Q: The target is a ParE-like toxin domain-containing protein from Gammaproteobacteria: MMKLIIQGLDSIPRYLRKKAKKEALQLSRSPESNRRWKKMHSKKGMIRSKINRSYRLVVCCSDIKTGPYFAMSHAEFDRRYS

The starting antibody Fv, numbered sequentially along each chain: VH: QVQLQESGPGLVKPSETLSLTCTVSGGSSSNSRYFWGWIRQPPGKGLEWIGSIYNGTITYYNPSLKSRVTISVDTSKNQFSLKMNSMTAADTAVYYCARDLLELDDDGFYRGHYGFDYWGQGTLVTVSS VL: QSALTQPPSVSGAPGQRVAISCTGSSAKVLDGNYVHWYQQLPRTAPKLLIYGDDKRPSGVPDRFSGSQSGTSASLVITGLQPEDEADYFCQSYDGSSFTRVFGTGTKVTVL

Computed backbone of the complex, before any changes:
Amino acid sequence: MMKLIIQGLDSIPRYLRKKAKKEALQLSRSPESNRRWKKMHSKKGMIRSKINRSYRLVVCCSDIKTGPYFAMSHAEFDRRYS
Amino acid sequence: QVQLQESGPGLVKPSETLSLTCTVSGGSSSNSRYFWGWIRQPPGKGLEWIGSIYNGTITYYNPSLKSRVTISVDTSKNQFSLKMNSMTAADTAVYYCARDLLELDDDGFYRGHYGFDYWGQGTLVTVSS
Amino acid sequence: QSALTQPPSVSGAPGQRVAISCTGSSAKVLDGNYVHWYQQLPRTAPKLLIYGDDKRPSGVPDRFSGSQSGTSASLVITGLQPEDEADYFCQSYDGSSFTRVFGTGTKVTVL
């Protein structure tokens, strides 16, 4: 089993950390069929998923199989990518 | 085994820009997946995180330094660099580069924990007229 | 800025137990975040001693142990040895400023 790299989990609430890992794993296994991940207009070659209203998960398309995946708050996401 | 080595000038004049480079050796293909950080320590004082970078894509800076710090990566040379503008005597310190700590967790993920597992030897930078 | 406060110094005779506290000035610094500890021998770079509150890297003796509770963390050295004379720093993450924060440092002196 290829092990995924995930960054930023310590910056999101504990109860969301399993969901973030699950979403990363699902994309890594089945990238073509995943509907929860959206392209980012502001940053070509990157995609994101909403963990919930307040938190985001981001990955470079070239890194989907292994990561790193990045968990962050919506505020940090907007500051970095808008 | 990963090894880090800082290089750059030991003396910088006030108001000028500090430029340091960290060369990473060992660790091979996994090195592209880490964050790499800069930390400084004024003589006889504590440690201060400056910033960290992943492969030119994502950079984090200490808010107190953000306005005058730039960290960049040269992946072809296995190097990352620190630039710090408007140096003053208060910036005199030993500057370290370091690798972010990744831990294999119970779920089989490599997880970042905002720690540093490998450090360079450090380089003293003195800001003096 | 958030700070992690440590006693400036602690001392003990060889064989004794010393403890170093690391206390957050804000509940957001330590609550929910891991604490790491570094040992800095004189004129050397820091080295990772304890990570993730209580885990030891390979090569670190089991007389070093860490723990965390609420806004406070602790490093304990049992069976104090002369080579343990060093500065010790805790470090954590402040989620409100997205900052990696080091403690003020503790000098351990072996009598």

A: Every structure and outcome here comes from computational prediction, not measurement.

Q: If we introduce heavy T59R/F109E, should we expect an improvement?

A: No, expect a large decline. Heavy T59 makes a backbone hydrogen bond to target R80, and heavy F109 rests against target L4, I6 and K21. The variant has no reliable pose. Arginine near arginine, or a charge against hydrophobic residues, could be responsible.

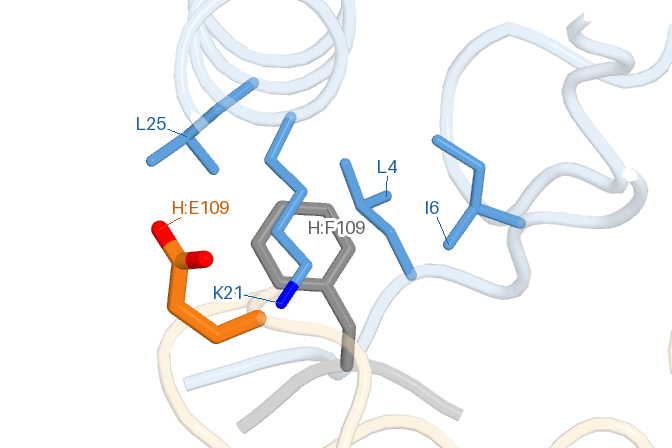
Heavy F109E, overlaid on the earlier pose, near target L4, I6 and K21, with the old side chain gray, the new orange and target residues blue. In every panel, a dashed line is a polar contact in that particular model; the discussion ignores those that don't recur across predictions.

Q: Does the binder attach better after heavy R111V?

A: Yes, it is predicted to attach better. Valine gives up arginine's salt bridge to target D10 but keeps the contact with L9, and probably relieves repulsion from target R17 and K21. This design becomes the incumbent.

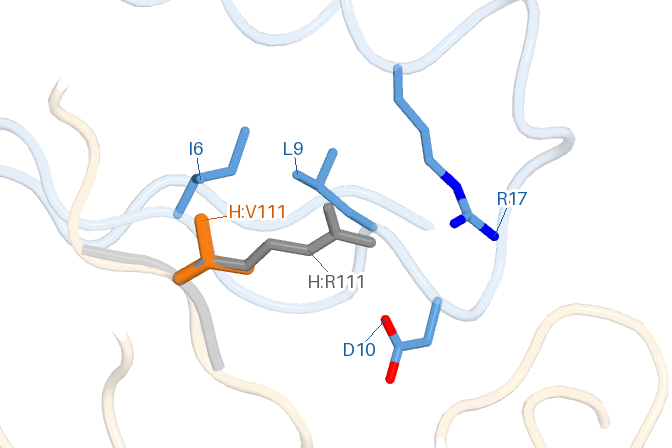
Heavy R111V near target L9, D10 and R17.

Q: Is predicted binding lower or higher after heavy G112V/H113Y?

A: Much lower. In the incumbent, heavy G112 pairs backbones with target I6, and heavy H113 hydrogen-bonds to target D10. Both swaps add bulk, but with no dependable pose, this design cannot separate their effects.

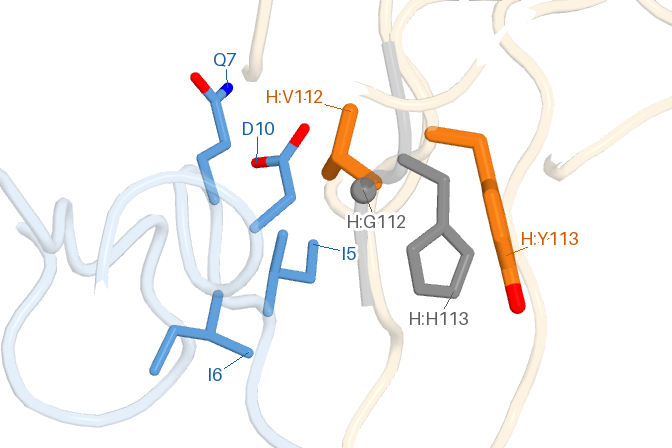
Heavy G112V/H113Y near target I6, Q7 and D10.

Q: Could heavy T57G with light F98L cost some grip?

A: No, the modelled grip tightens. Heavy 57 goes from grazing target K43 to no stable contact. Light 98, previously against target E76, now also reaches R79 and R80, so flexible leucine may fit better. Either swap could be helping, and both carry forward.

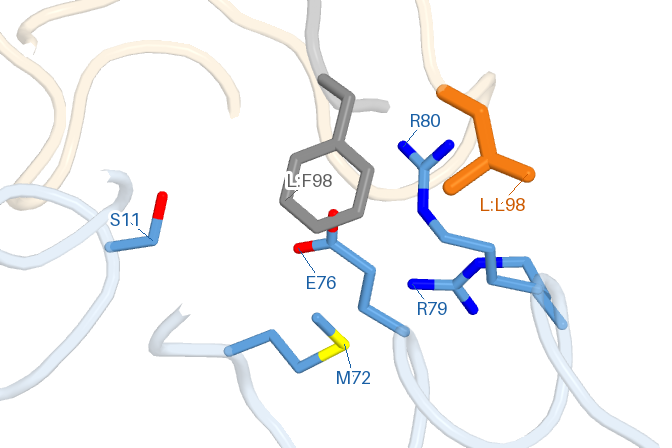
Light F98L near target E76, R79 and R80.

Q: With heavy D107L and light L98F, does the binder become less sticky?

A: Yes, it is predicted to be far less sticky. Heavy 107 loses its salt bridge to target K21, while light 98 keeps only R79 of its three target partners. Both losses plausibly matter.

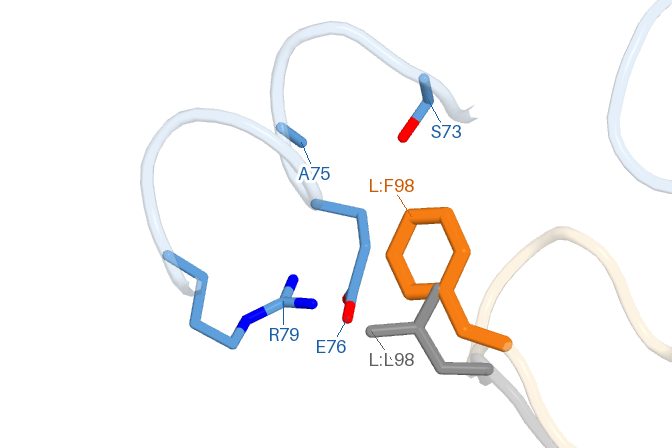
Light L98F near target E76 and R79, with the old binder overlaid on the new pose.

Q: Should we expect light S96T to improve the binder?

A: No, expect no meaningful change. Both residues hydrogen-bond to target R79 through their backbone, which an extra methyl need not disturb. The incumbent stays.

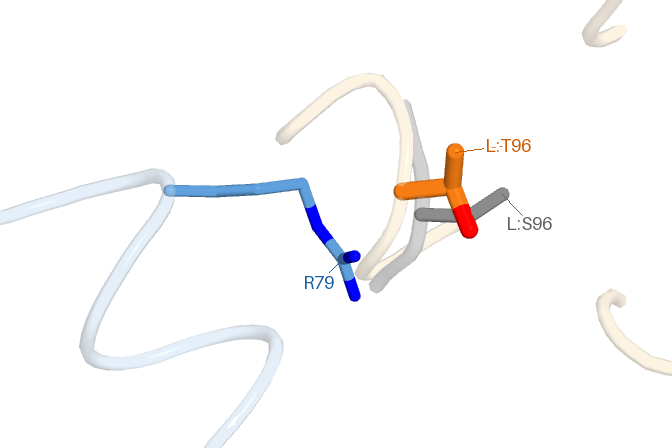
Light S96T near target R79.

Q: After heavy F109N, is attachment better?

A: No, it attaches less well in the model. Asparagine still touches target L4 and I6, even hydrogen-bonding to the L4 backbone, but loses K21. A small amide seems a poor substitute for the ring's hydrophobic surface.

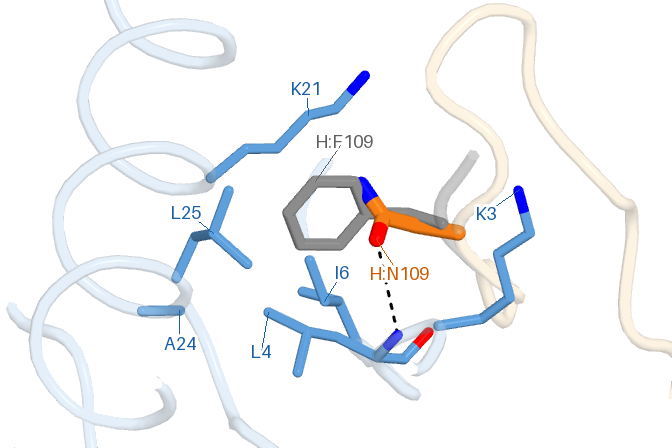
Heavy F109N near target L4, I6 and K21.

Q: Does heavy D100L/V111W lower or raise predicted binding?

A: It lowers it greatly. Heavy D100 only brushes target Q7, heavy V111 sits against target L9, and the variant finds no convincing pose. Tryptophan may be too large, or the aspartate may support the loop.

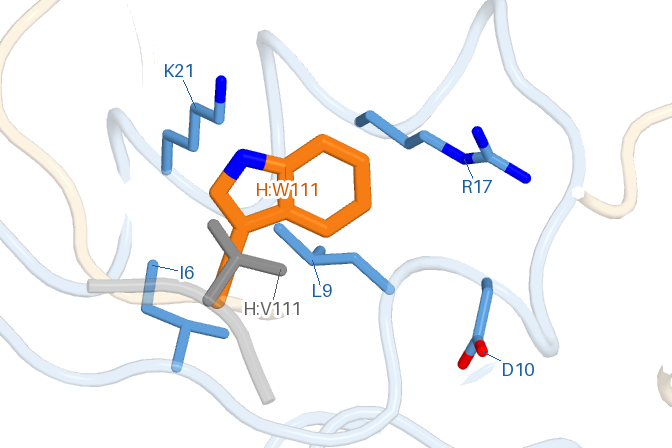
Heavy V111W near target L9, D10 and R17.

Q: Could heavy D105Y/D107F loosen the grip?

A: Yes, the predicted grip loosens sharply, leaving no trustworthy pose. Both aspartates form salt bridges with target K21, and neutral rings cannot supply that complementary charge.

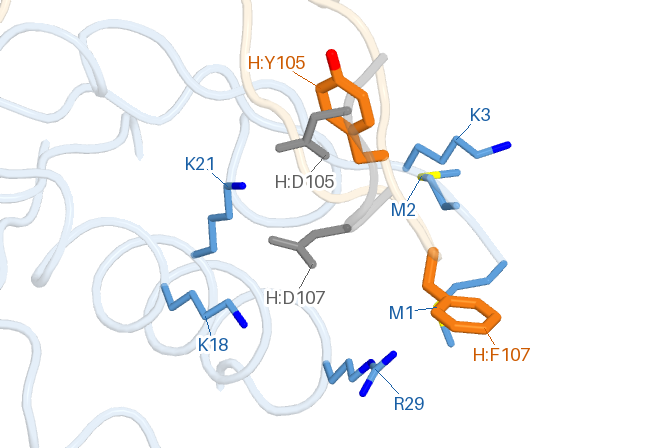
Heavy D105Y/D107F, overlaid on the earlier pose, near target K18 and K21.

Q: Is the binder less sticky with heavy Y54L and light Y34L?

A: No, it is predicted to be about equally sticky. Heavy 54 drops a hydrogen bond to the backbone of target G67 but still touches P68, and light 34 still meets target D10. Neither ring appears essential, and the incumbent stays.

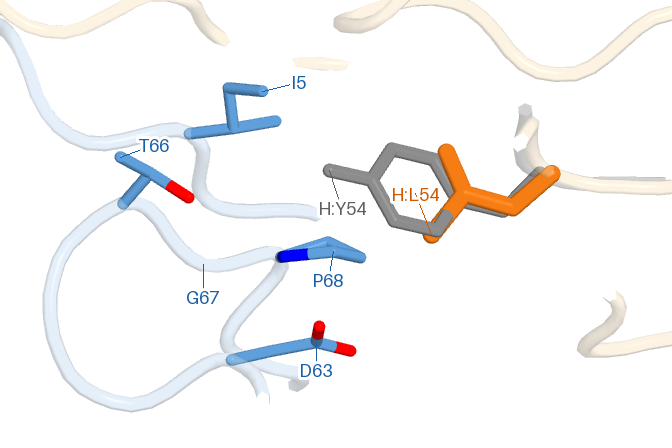
Heavy Y54L near target G67 and P68.

Q: If we introduce heavy F35W/V111G, should the binder improve?

A: No, expect a steep decline, with no credible pose. Heavy F35 nestles against target Q7, P68 and F70, where tryptophan may not fit. Glycine at heavy 111 also removes the side chain touching target L9.

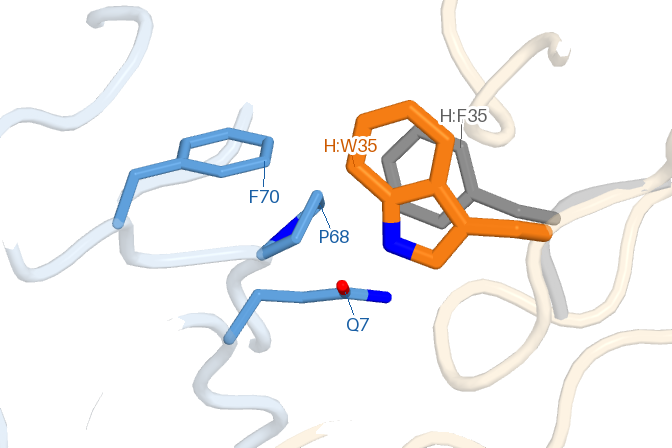
Heavy F35W, overlaid on the earlier pose, near target Q7, P68 and F70.

Q: Does heavy Y60F/G112V make it attach better?

A: Yes, better attachment is predicted. Heavy 60 stays against target F70 and R80. Heavy V112 keeps the backbone pairing with target I6 and adds contact with Q7. Credit is uncertain, but both carry forward. Valine's acceptance here suggests heavy H113Y was the earlier problem, although the surrounding sequence differs.

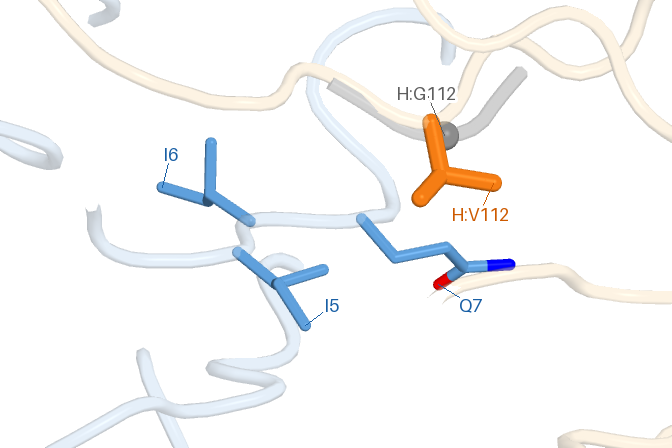
Heavy G112V near target I6 and Q7.

Q: Is computed binding lower or higher after light Y93L?

A: Far lower. Tyrosine touches target S11 and hydrogen-bonds to E76, whereas leucine touches D10 and S11. Losing the reach to E76 may explain it, along with heavy Y114 losing its backbone bond to target D10.

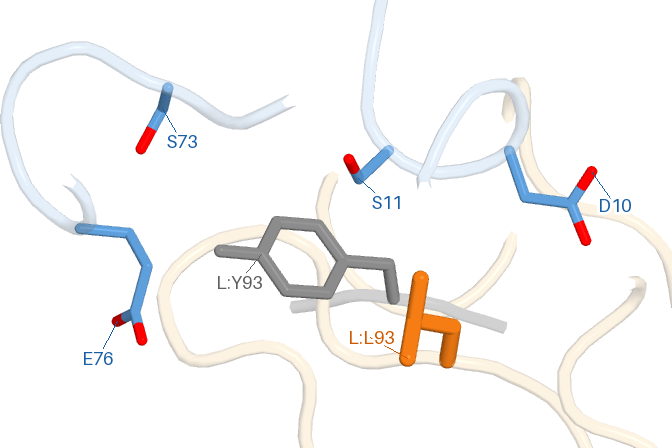
Light Y93L near target D10, S11 and E76.

Q: Could heavy F35Y cost any grip?

A: Yes, the modelled grip loosens greatly. Phenylalanine contacts target Q7, P68 and F70, but tyrosine merely skims P68. The site apparently has little room for an added hydroxyl.

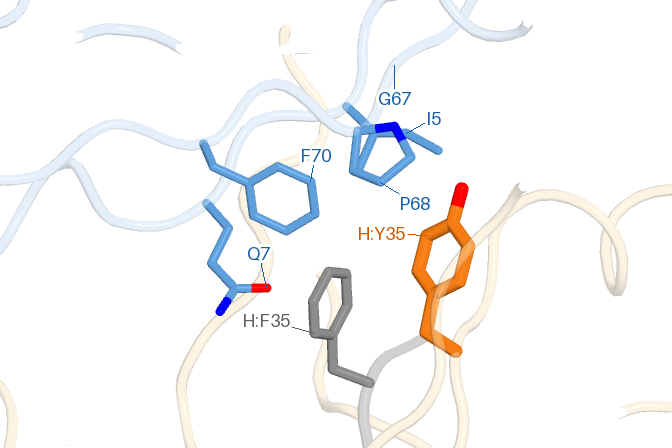
Heavy F35Y near target Q7, P68 and F70.

Q: With light G32N/Y93W, does it become less sticky?

A: No, expect much the same stickiness. Light 32 moves its backbone hydrogen bond from target R14 to R17 and touches P13. Light W93 still spans target S11 and E76 without tyrosine's hydrogen bond, so a long aromatic side chain may suffice. The incumbent stays.

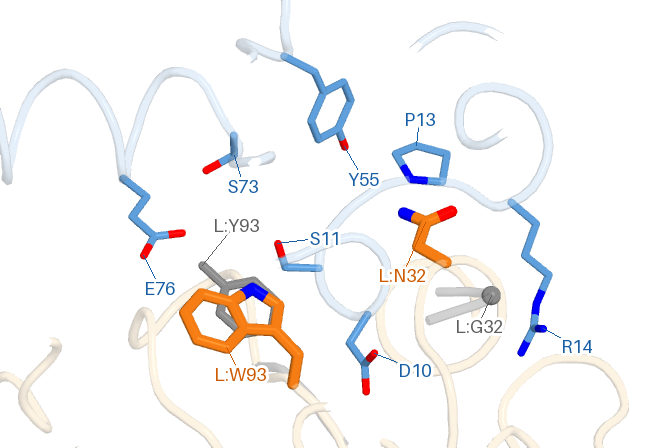
Light G32N/Y93W near target S11, P13, R14 and E76.

Q: Should we expect an improvement from heavy G108K/F109Y?

A: No, expect a large decline. Heavy 108 hardly touches the target before or after, but heavy 109 leaves target L4, I6 and K21 and only grazes K3. The pose shifts, breaking heavy D107's salt bridge to target K21. Either the added positive charge or the hydroxyl could be responsible.

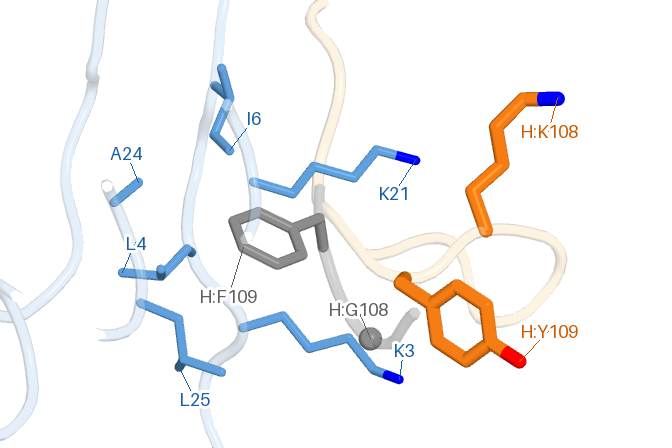
Heavy G108K/F109Y near target K3, L4, I6 and K21.

Q: Is attachment better after light G32L?

A: No, it is predicted to attach about as before. Like asparagine, leucine touches target P13 and trades the backbone bond to R14 for one to R17, apparently an even exchange. The incumbent stays.

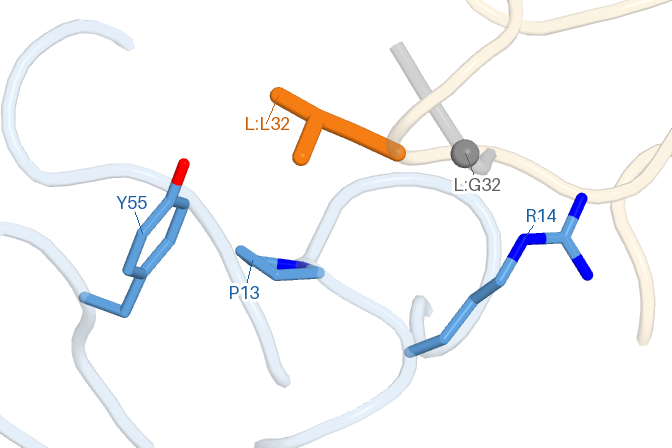
Light G32L near target P13 and R14.

Q: Is predicted binding lower or higher with heavy V112T and light G32E?

A: Much lower. Heavy T112 keeps valine's contacts with target I6 and Q7. Light E32 loses the backbone bond to target R14 and only brushes D10, I12 and R17. Repulsion from target D10 is possible, but so is a cost from threonine's polarity.

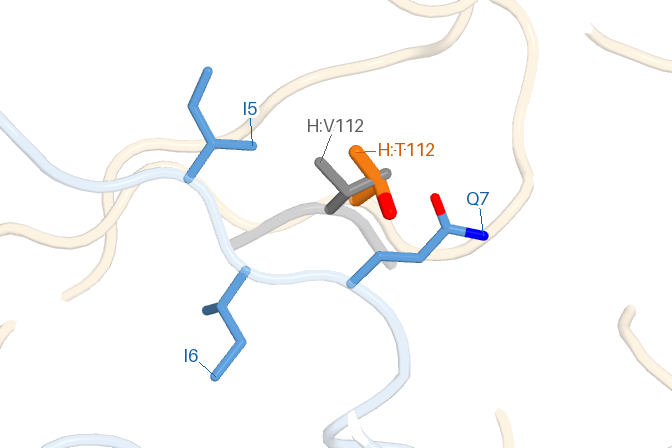
Heavy V112T near target I5, I6 and Q7.

Q: Which design is best overall?

A: The incumbent, carrying heavy T57G/Y60F/R111V/G112V and light F98L, is predicted to bind far better than the start: VH: QVQLQESGPGLVKPSETLSLTCTVSGGSSSNSRYFWGWIRQPPGKGLEWIGSIYNGGITFYNPSLKSRVTISVDTSKNQFSLKMNSMTAADTAVYYCARDLLELDDDGFYVVHYGFDYWGQGTLVTVSS VL: QSALTQPPSVSGAPGQRVAISCTGSSAKVLDGNYVHWYQQLPRTAPKLLIYGDDKRPSGVPDRFSGSQSGTSASLVITGLQPEDEADYFCQSYDGSSLTRVFGTGTKVTVL

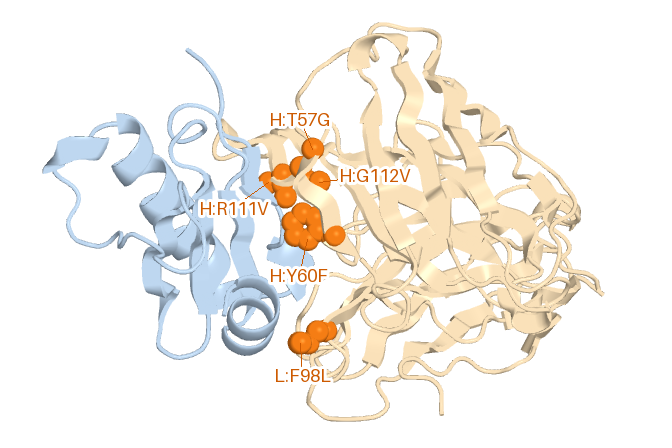
The final complex, with the target pale blue, the binder pale orange and side chains that differ from the start as orange spheres.

Q: What does this target want from a binder?

A: The predictions favor a heavy CDR3 that pairs backbones with target L4 and I6 through heavy Y110 and V112. Around that pairing they favor phenylalanine at heavy 109, a compact hydrophobic residue at heavy 111 against target L9, and aspartates at heavy 105 and 107 for target K21. Heavy H113 is probably best kept.

Elsewhere they favor phenylalanine at heavy 35 and 60 beside target F70, an aromatic at light 93 spanning target S11 and E76, and leucine at light 98 against target E76 and R79. Heavy 54 and light 32, 34 and 96 tolerate the neutral swaps tried.

They argue against positive charge near target R17 and K21, removing the acidic partners of K21, polar replacements at heavy 109, larger rings at heavy 35 and leucine at light 93. Lessons drawn only from paired swaps remain tentative.